The starting design was a 63-residue minibinder whose two helices lay across the strands and neighbouring loops of a lipocalin from Rhipicephalinae ticks. Every structure and binding effect described here is a model's prediction, plausible but never measured.

Target sequence: MSLQTFILVLGIFIRVNEAANPNILEALNTTERIYVYSTSQSIANNSCAYYRYYNISCPHYYCFYNVRYYSLDETGQKKKGQWHYGELQDPCRRANYTNNACLLRMDTSNFSVTQKVDEPERRVLMSWNKQAGCGVFVRLDRDKKVGCEVHVRHSTLKKNDSIYCDDDFKKYCEDDTRILQYTANCT

Starting binder: QMSEIEFDEKAEKIFEEFEKELEESLSKNPGLSKEERREIHREHYKKALKRLDKLDDEFDDED

Predicted starting complex, target first:
């Protein structure tokens, strides 16, 4: 009886459990900083981007989220924090992601009438590792993948590891390159 | 200048008031469509955002 046979049985059992949707409410249920540790699209190197103070409200079957987003400018100075507001969808209302939850950011500067014909930025939670405190988001513009992000809780970063959700990134972001946004100097 | 802890506490109160007012409005209008409920949510959030903007003006950012 080989070890591979036993691992395969456990692997099948684990994969069946992993087929369940990642729990976005559990992933976001923290008051600590959540760093955008790495991205597949260059927005800026070493932006030290993070968000915190998340509010999730689900009155009468509609869930919305609020976060305050921070980053550094090109000179390394902290930019003024910005409120990000949007809809939390579980399941995500995109055809290829009906087994996932997603965050649909809404443009708070234009609350009056105009929701743009093009939907604001959408982030789909592809994986969440509760023990590690990290997860992988795929960014969508409409139906098109435009990026991938690893989000890591601040407490996880204190362990001084250099690899966070790397296997999940490779699985869900495929051949995308990984650009660090976080360094030890961010804190 | 306002500390980060004090900022967080005030922001939490603003969101608590937002959730309470939103719940009251939605409870008074139980027959609304999904889009109509989403619009009520947006209207209450606009009110909360004005309070959040005032709080931001009191918070001393380093920029």
């Amino acid at each position: 009886m080989s070890l591979q046979t036993f691992i395969l049985v456990l692997g099948i059992f684990i994969r069946v459990n992993e087929a369940a949707n990642p729990n976005i409410l559990e992933a976001l249920n923290t008051t600590e900083r959540i760093y955008v540790y790495s991205t597949s699209q260059s927005i800026a190197n070493n932006s030290c981007a993070y968000y915190r103070y998340y509010n999730i409200s689900c009155p009468h079957y509609y869930c919305f989220y609020n976060v305050r987003y921070y980053s550094l400018d090109e000179t390394g100075q902290k930019k003024k924090g910005q409120w990000h507001y949007g809809e939390l969808q579980d399941p995500c209302r995109r055809a290829n992601y009906t087994n996932n939850a997603c965050l649909l950011r809404m443009d708070t500067s234009n609350f009056s009438v105009t929701q743009k014909v093009d939907e604001p930025e959408r982030r789909v939670l592809m994986s969440w590792n509760k023990q590690a405190g990290c997860g992988v988001f795929v960014r969508l513009d409409r139906d098109k993948k435009v990026g991938c992000e690893v989000h890591v809780r601040h407490s996880t970063l204190k362990k001084n590891d250099s690899i966070y959700c790397d296997d999940d990134f490779k699985k869900y972001c495929e051949d995308d390159t990984r650009i660090l946004q976080y360094t030890a100097n961010c804190t | 200048q306002m500390s980060e802890i004090e900022f967080d506490e005030k922001a939490e109160k603003i969101f608590e008031e937002f959730e309470k007012e939103l719940e009251e409005s939605l409870s008074k209008n139980p027959g609304l469509s999904k889009e109509e409920r989403r619009e009520i949510h947006r209207e209450h959030y606009k009110k909360a955002l004005k309070r959040l903007d005032k709080l931001d003006d009191e918070f001393d950012d380093e920029d």

The binder's first helix ran from the target's Arg68 and Trp83 past Asn55 to His60, and the second came back over Tyr62, Tyr85 and Phe111. Each mutant was built on, and compared with, the best design so far, called the baseline. Below, mutated residues belong to the binder, and the partners they touch belong to the target.

The first mutant combined F7L and A11V in the first helix, where Phe7 had rested against Arg68 and Trp83, and Ala11 against Trp83. It was predicted to bind worse. Val11 reached Tyr54 as well as Trp83, but Leu7 only grazed its partners, suggesting that leucine could not replace the ring's broad face.

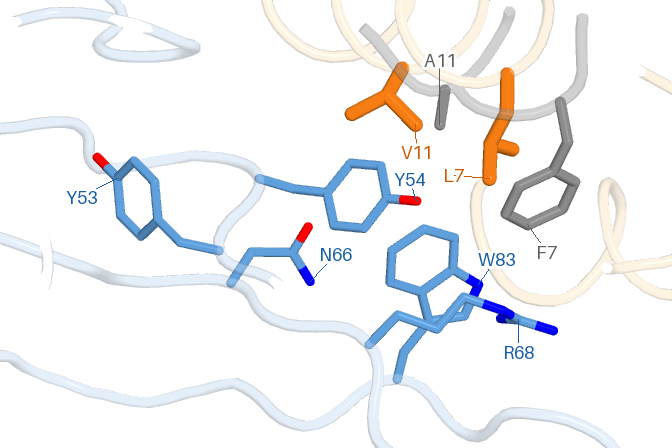
F7L and A11V near target Tyr54, Arg68 and Trp83, with old side chains gray, new ones orange and target residues blue. Throughout, dashed lines are the polar contacts of just the one model drawn; some don't hold up in repeat predictions, and the text doesn't count them.

D8S and R42I replaced Asp8, which had formed a salt bridge with Arg52, and Arg42, which had leaned on Phe111. Predicted binding was worse. Ile42 reached Phe64, Met106 and Phe111, but Ser8 found no stable partner, and the binder shifted, pulling its Phe7 off the target. The extra hydrophobic contact apparently did not offset these losses.

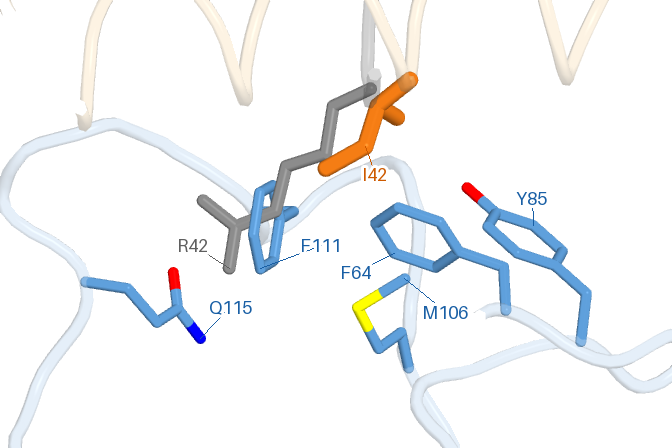
R42I with target Phe64, Met106 and Phe111.

K46Q and L52N altered the second helix, where Lys46 had touched Phe111 and Leu52 had touched Trp83. This mutant was also expected to bind worse. Gln46 made no lasting contact, and the binder moved, separating its Phe15 from target Trp83. Asn52 still met that tryptophan, though a polar amide probably suited the ring less than leucine had.

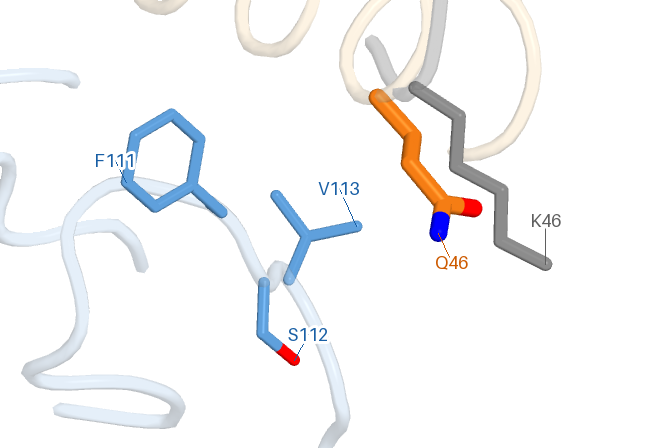
K46Q with target Phe111, Ser112 and Val113.

A11N and R38F changed the alanine beside Trp83 and an arginine salt-bridged to Glu87, though also close to the like-charged Arg93. The prediction was for worse binding. The binder shifted, with Phe38 against Phe64 and Met106 and Asn11 only brushing Tyr53 and Trp83. Either the lost salt bridge or the amide at position 11 could have been responsible.

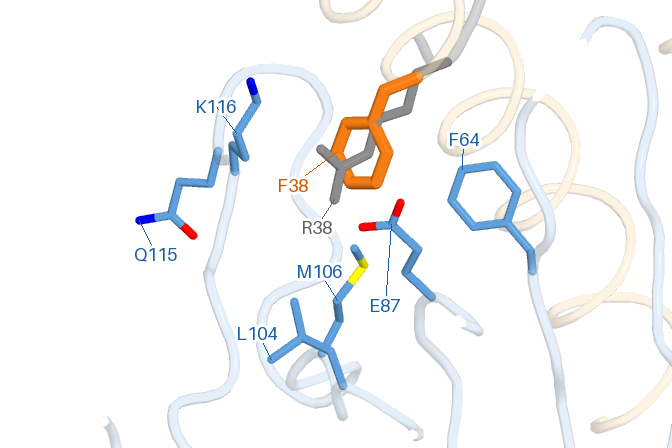
R38F with target Phe64, Glu87 and Met106.

H41S and K46A shortened two side chains. His41 had contacted Phe64 and Tyr85, hydrogen-bonding to the latter, while Lys46 had lain against Phe111. The mutant was predicted to bind better and became the baseline. Ser41 kept the hydrogen bond and touched Tyr62, Ala46 still met Phe111, and the binder's Glu43 gained target Val113. Smaller residues may have let the helix settle more comfortably, and binder Arg38 no longer sat near target Arg93.

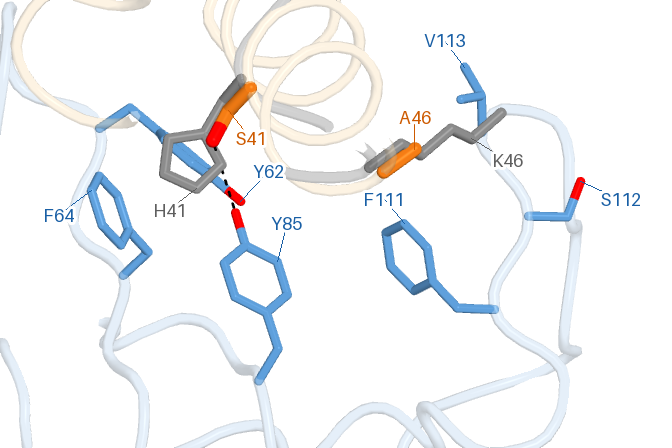
H41S and K46A with target Tyr62, Phe64, Tyr85 and Phe111.

E12Y and R37A came next. In the new baseline, Glu12 had a salt bridge to Arg52, and Arg37 lay against His60 and hydrogen-bonded to its backbone. Predicted binding was better again, and both mutations were kept. Tyr12 hydrogen-bonded to Arg52 and laid its ring against Tyr54, whereas Ala37 hardly touched the target. The added aromatic packing plausibly outweighed the lost polar contacts, which included binder Ser41's bond to target Tyr85.

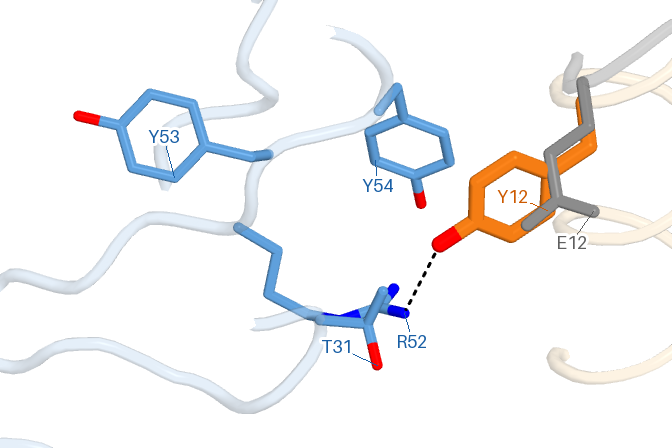
E12Y with target Arg52, Tyr53 and Tyr54.

F15S and E19L changed the middle of the first helix. Phe15 had nestled among Tyr54, Asn66 and Trp83, and Glu19 had hydrogen-bonded to Asn55. This pair was predicted to bind far worse. Ser15 offered only a hydrogen bond to Asn66, and Leu19 touched Asn55 and Ser57 but had no polar group for them. Removing the ring probably left a gap between the target's aromatics.

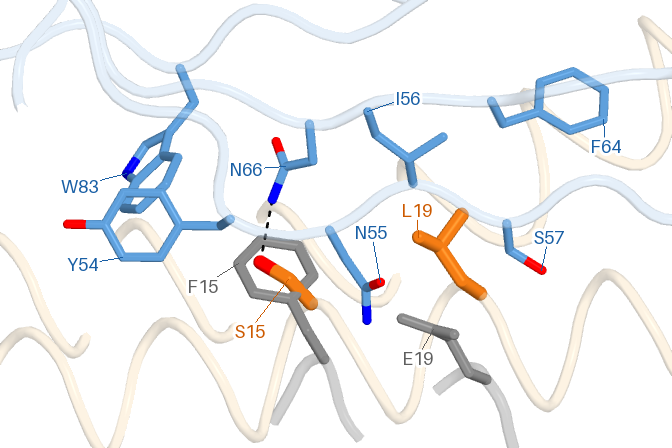
F15S and E19L with target Tyr54, Asn55, Ser57, Asn66 and Trp83.

F15V and L26S replaced the same phenylalanine and a leucine that had covered Pro59 and His60. Binding was expected to be worse. Val15 reached only Asn55, and Ser26 kept only His60. Valine is hydrophobic, but it seemed too short to fill the phenylalanine's place.

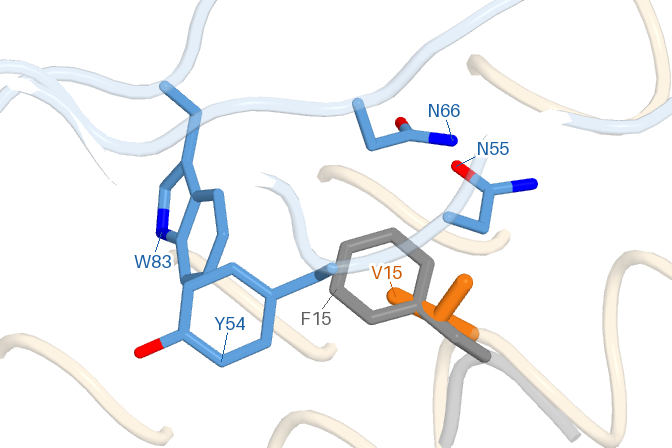
F15V with target Tyr54, Asn55, Asn66 and Trp83.

A11Q and F15Y added polar groups at two positions that had both touched Tyr54 and Trp83. The predicted result was far worse binding. Both new residues hydrogen-bonded to Asn66, but Tyr15 left the two aromatics, and the binder shifted so that its Asp8 and Tyr12 lost target Arg52. The site may have had no room for the longer glutamine, the added hydroxyl, or both.

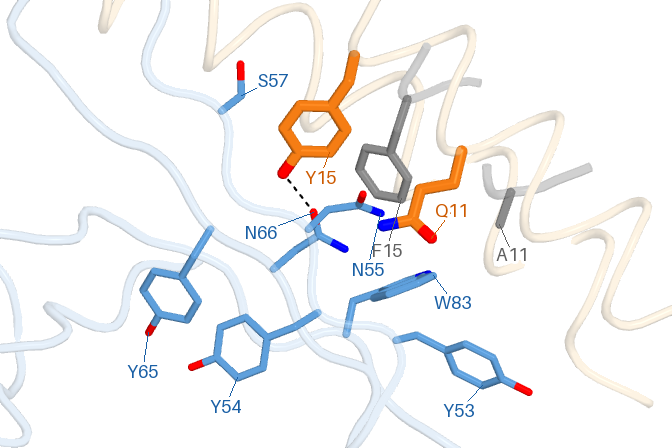
A11Q and F15Y with target Tyr54, Asn55, Asn66 and Trp83.

A11G and Y45S took away Ala11's methyl group, next to Tyr54 and Trp83, and Tyr45's ring, which had spanned Tyr85, Thr108 and Phe111. This mutant too was predicted to bind far worse. Gly11 had no consistent contact, and Ser45 retained only Tyr85. Both helices lost packing, and glycine may also have loosened the first.

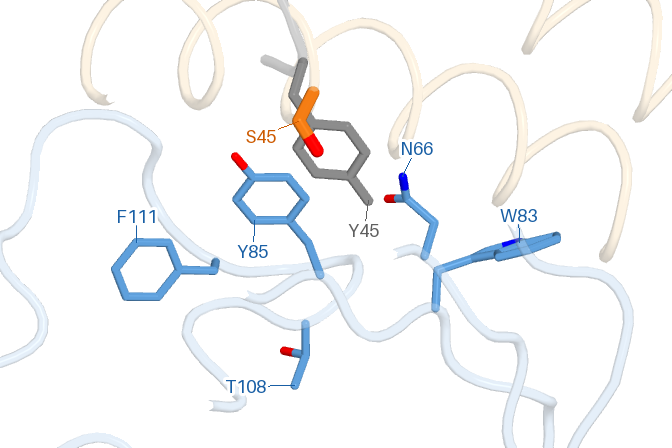
Y45S with target Tyr85, Thr108 and Phe111.

E19Q and K34R involved Glu19, hydrogen-bonded to Asn55, and Lys34, which had rested on Tyr62 near the positive Arg93. With better predicted binding, this mutant became the baseline. Gln19 bonded to both Asn55 and Ser57, while Arg34 lay against Tyr61 and Tyr62 and bonded to Tyr61's backbone. The binder's Glu4 also gained a salt bridge to target Arg33. Either mutation could have helped, since an amide both donates and accepts hydrogen bonds, and arginine's flat tip suits aromatic rings.

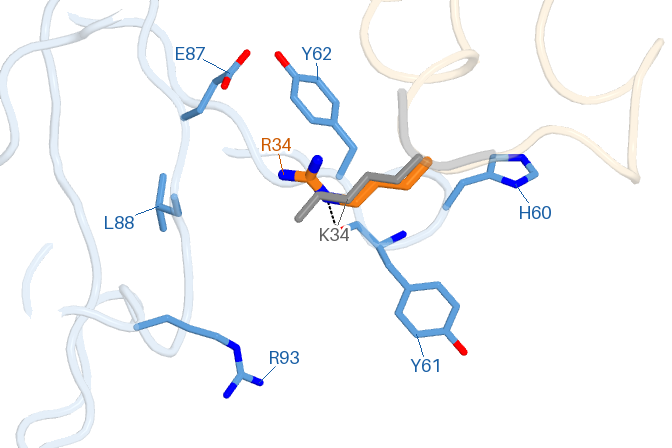
K34R with target Tyr61, Tyr62 and Arg93.

E17D and F18M changed Glu17, which had no regular partner, and Phe18, which had contacted Phe64. The mutant was predicted to bind worse. Asp17 stayed unengaged and Met18 still met Phe64, but binder Arg34 lost its bond to target Tyr61. Methionine may have fitted less snugly than a ring, and aspartate favors helices less than glutamate does.

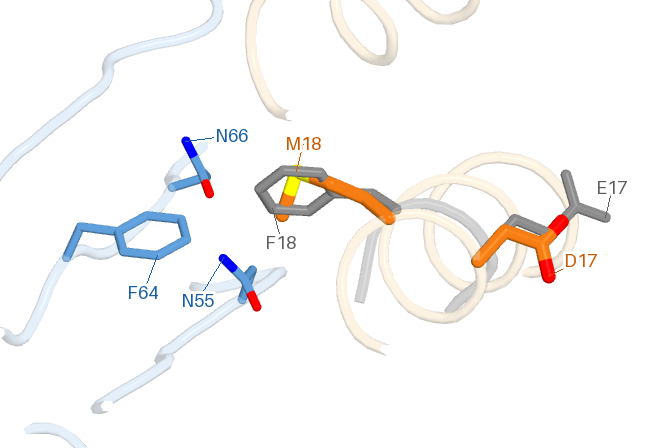
E17D and F18M with target Asn55, Phe64 and Asn66.

L32Y and Y45W enlarged Leu32, a loop residue that had just grazed His60, and Tyr45, by then against Asn66, Tyr85 and Phe111. Predicted binding was essentially unchanged, so the baseline stayed. Tyr32 bonded to His60 through its own backbone, and Trp45 kept the tyrosine's partners and added Trp83. Position 45 seemed to tolerate another large aromatic.

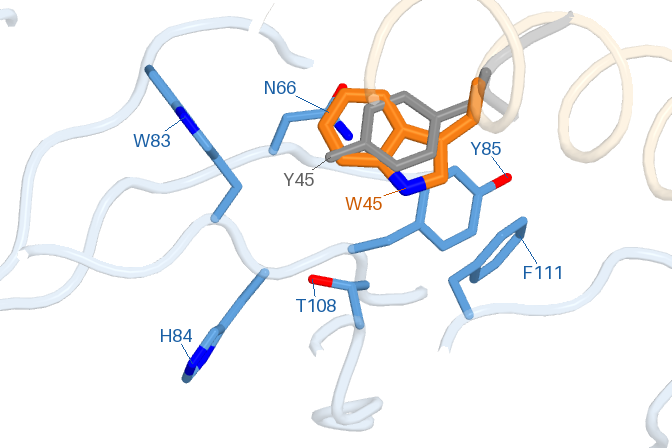
Y45W with target Asn66, Trp83, Tyr85 and Phe111.

Y45S and L49Y removed the ring at position 45 and put one a helical turn away, where Leu49 had touched Trp83 and Phe111. Far worse binding was predicted. Ser45 kept only Phe111, although Tyr49 packed widely and hydrogen-bonded to Asn66 and the His84 backbone. Both mutants carrying Y45S had fared badly, suggesting that the ring was needed in its original place.

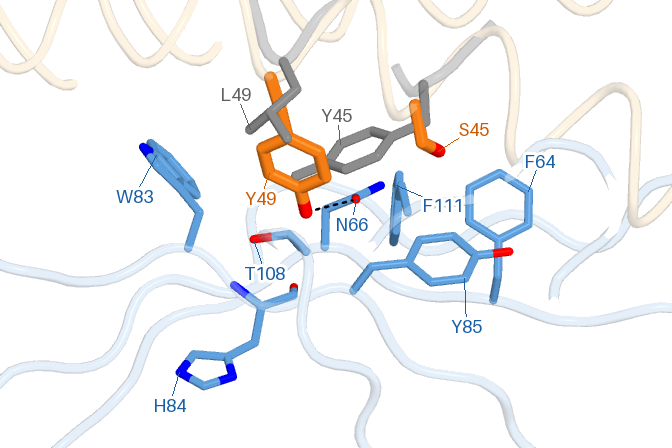
Y45S and L49Y with target Asn66, Trp83, His84, Tyr85 and Phe111.

F18M and E43K replaced the ring against Phe64 and the glutamate against Val113. The pair was expected to bind worse. Both new residues kept those partners, so local contacts did not explain the result, though binder Glu4 lost its salt bridge to target Arg33. F18M was common to two setbacks but was never tested alone.

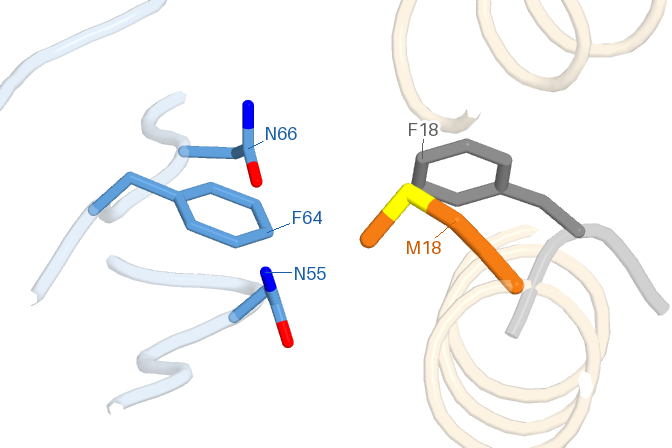
F18M with target Asn55, Phe64 and Asn66.

The best design overall therefore carried E12Y, E19Q, K34R, R37A, H41S and K46A. It was predicted to bind far better than the start, and its modelled interface was of high confidence.

Final binder: QMSEIEFDEKAYKIFEEFQKELEESLSKNPGLSREEAREISREHYAKALKRLDKLDDEFDDED

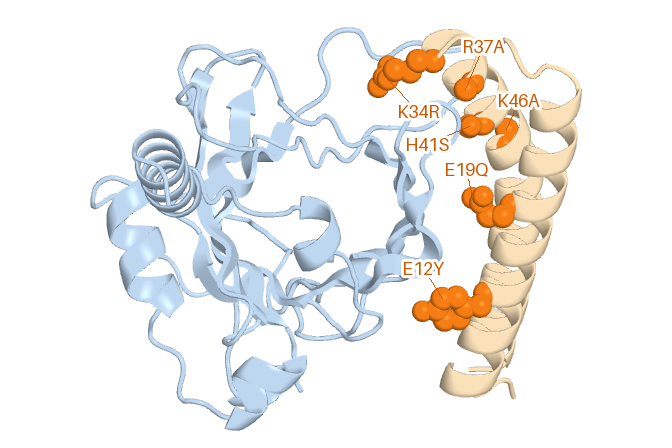
The final complex, with the target pale blue, the binder pale orange and side chains that differ from the start as orange spheres.

Because mutations always came in pairs, the lessons for single positions remained inferences. The predictions favored a binder that covered the target's exposed aromatics: Phe7 on Trp83, Tyr12 on Tyr54, Phe15 between those two, Phe18 on Phe64, and tyrosine or tryptophan at 45 over Tyr85 and Phe111. Alanine suited binder position 11, small residues suited 37, 41 and 46, and leucines at 26, 49 and 52 supplied nonpolar packing. Among polar contacts, the favored binder paired Asp8 with target Arg52, Gln19 with Asn55 and Ser57, Arg34 with the Tyr61 backbone, and Arg38 with Glu87. The predictions argued against shrinking the binder's interface rings, replacing its Ala11 or Phe15, and giving up the salt bridges at 8 and 38, even when a mutant gained new contacts in exchange.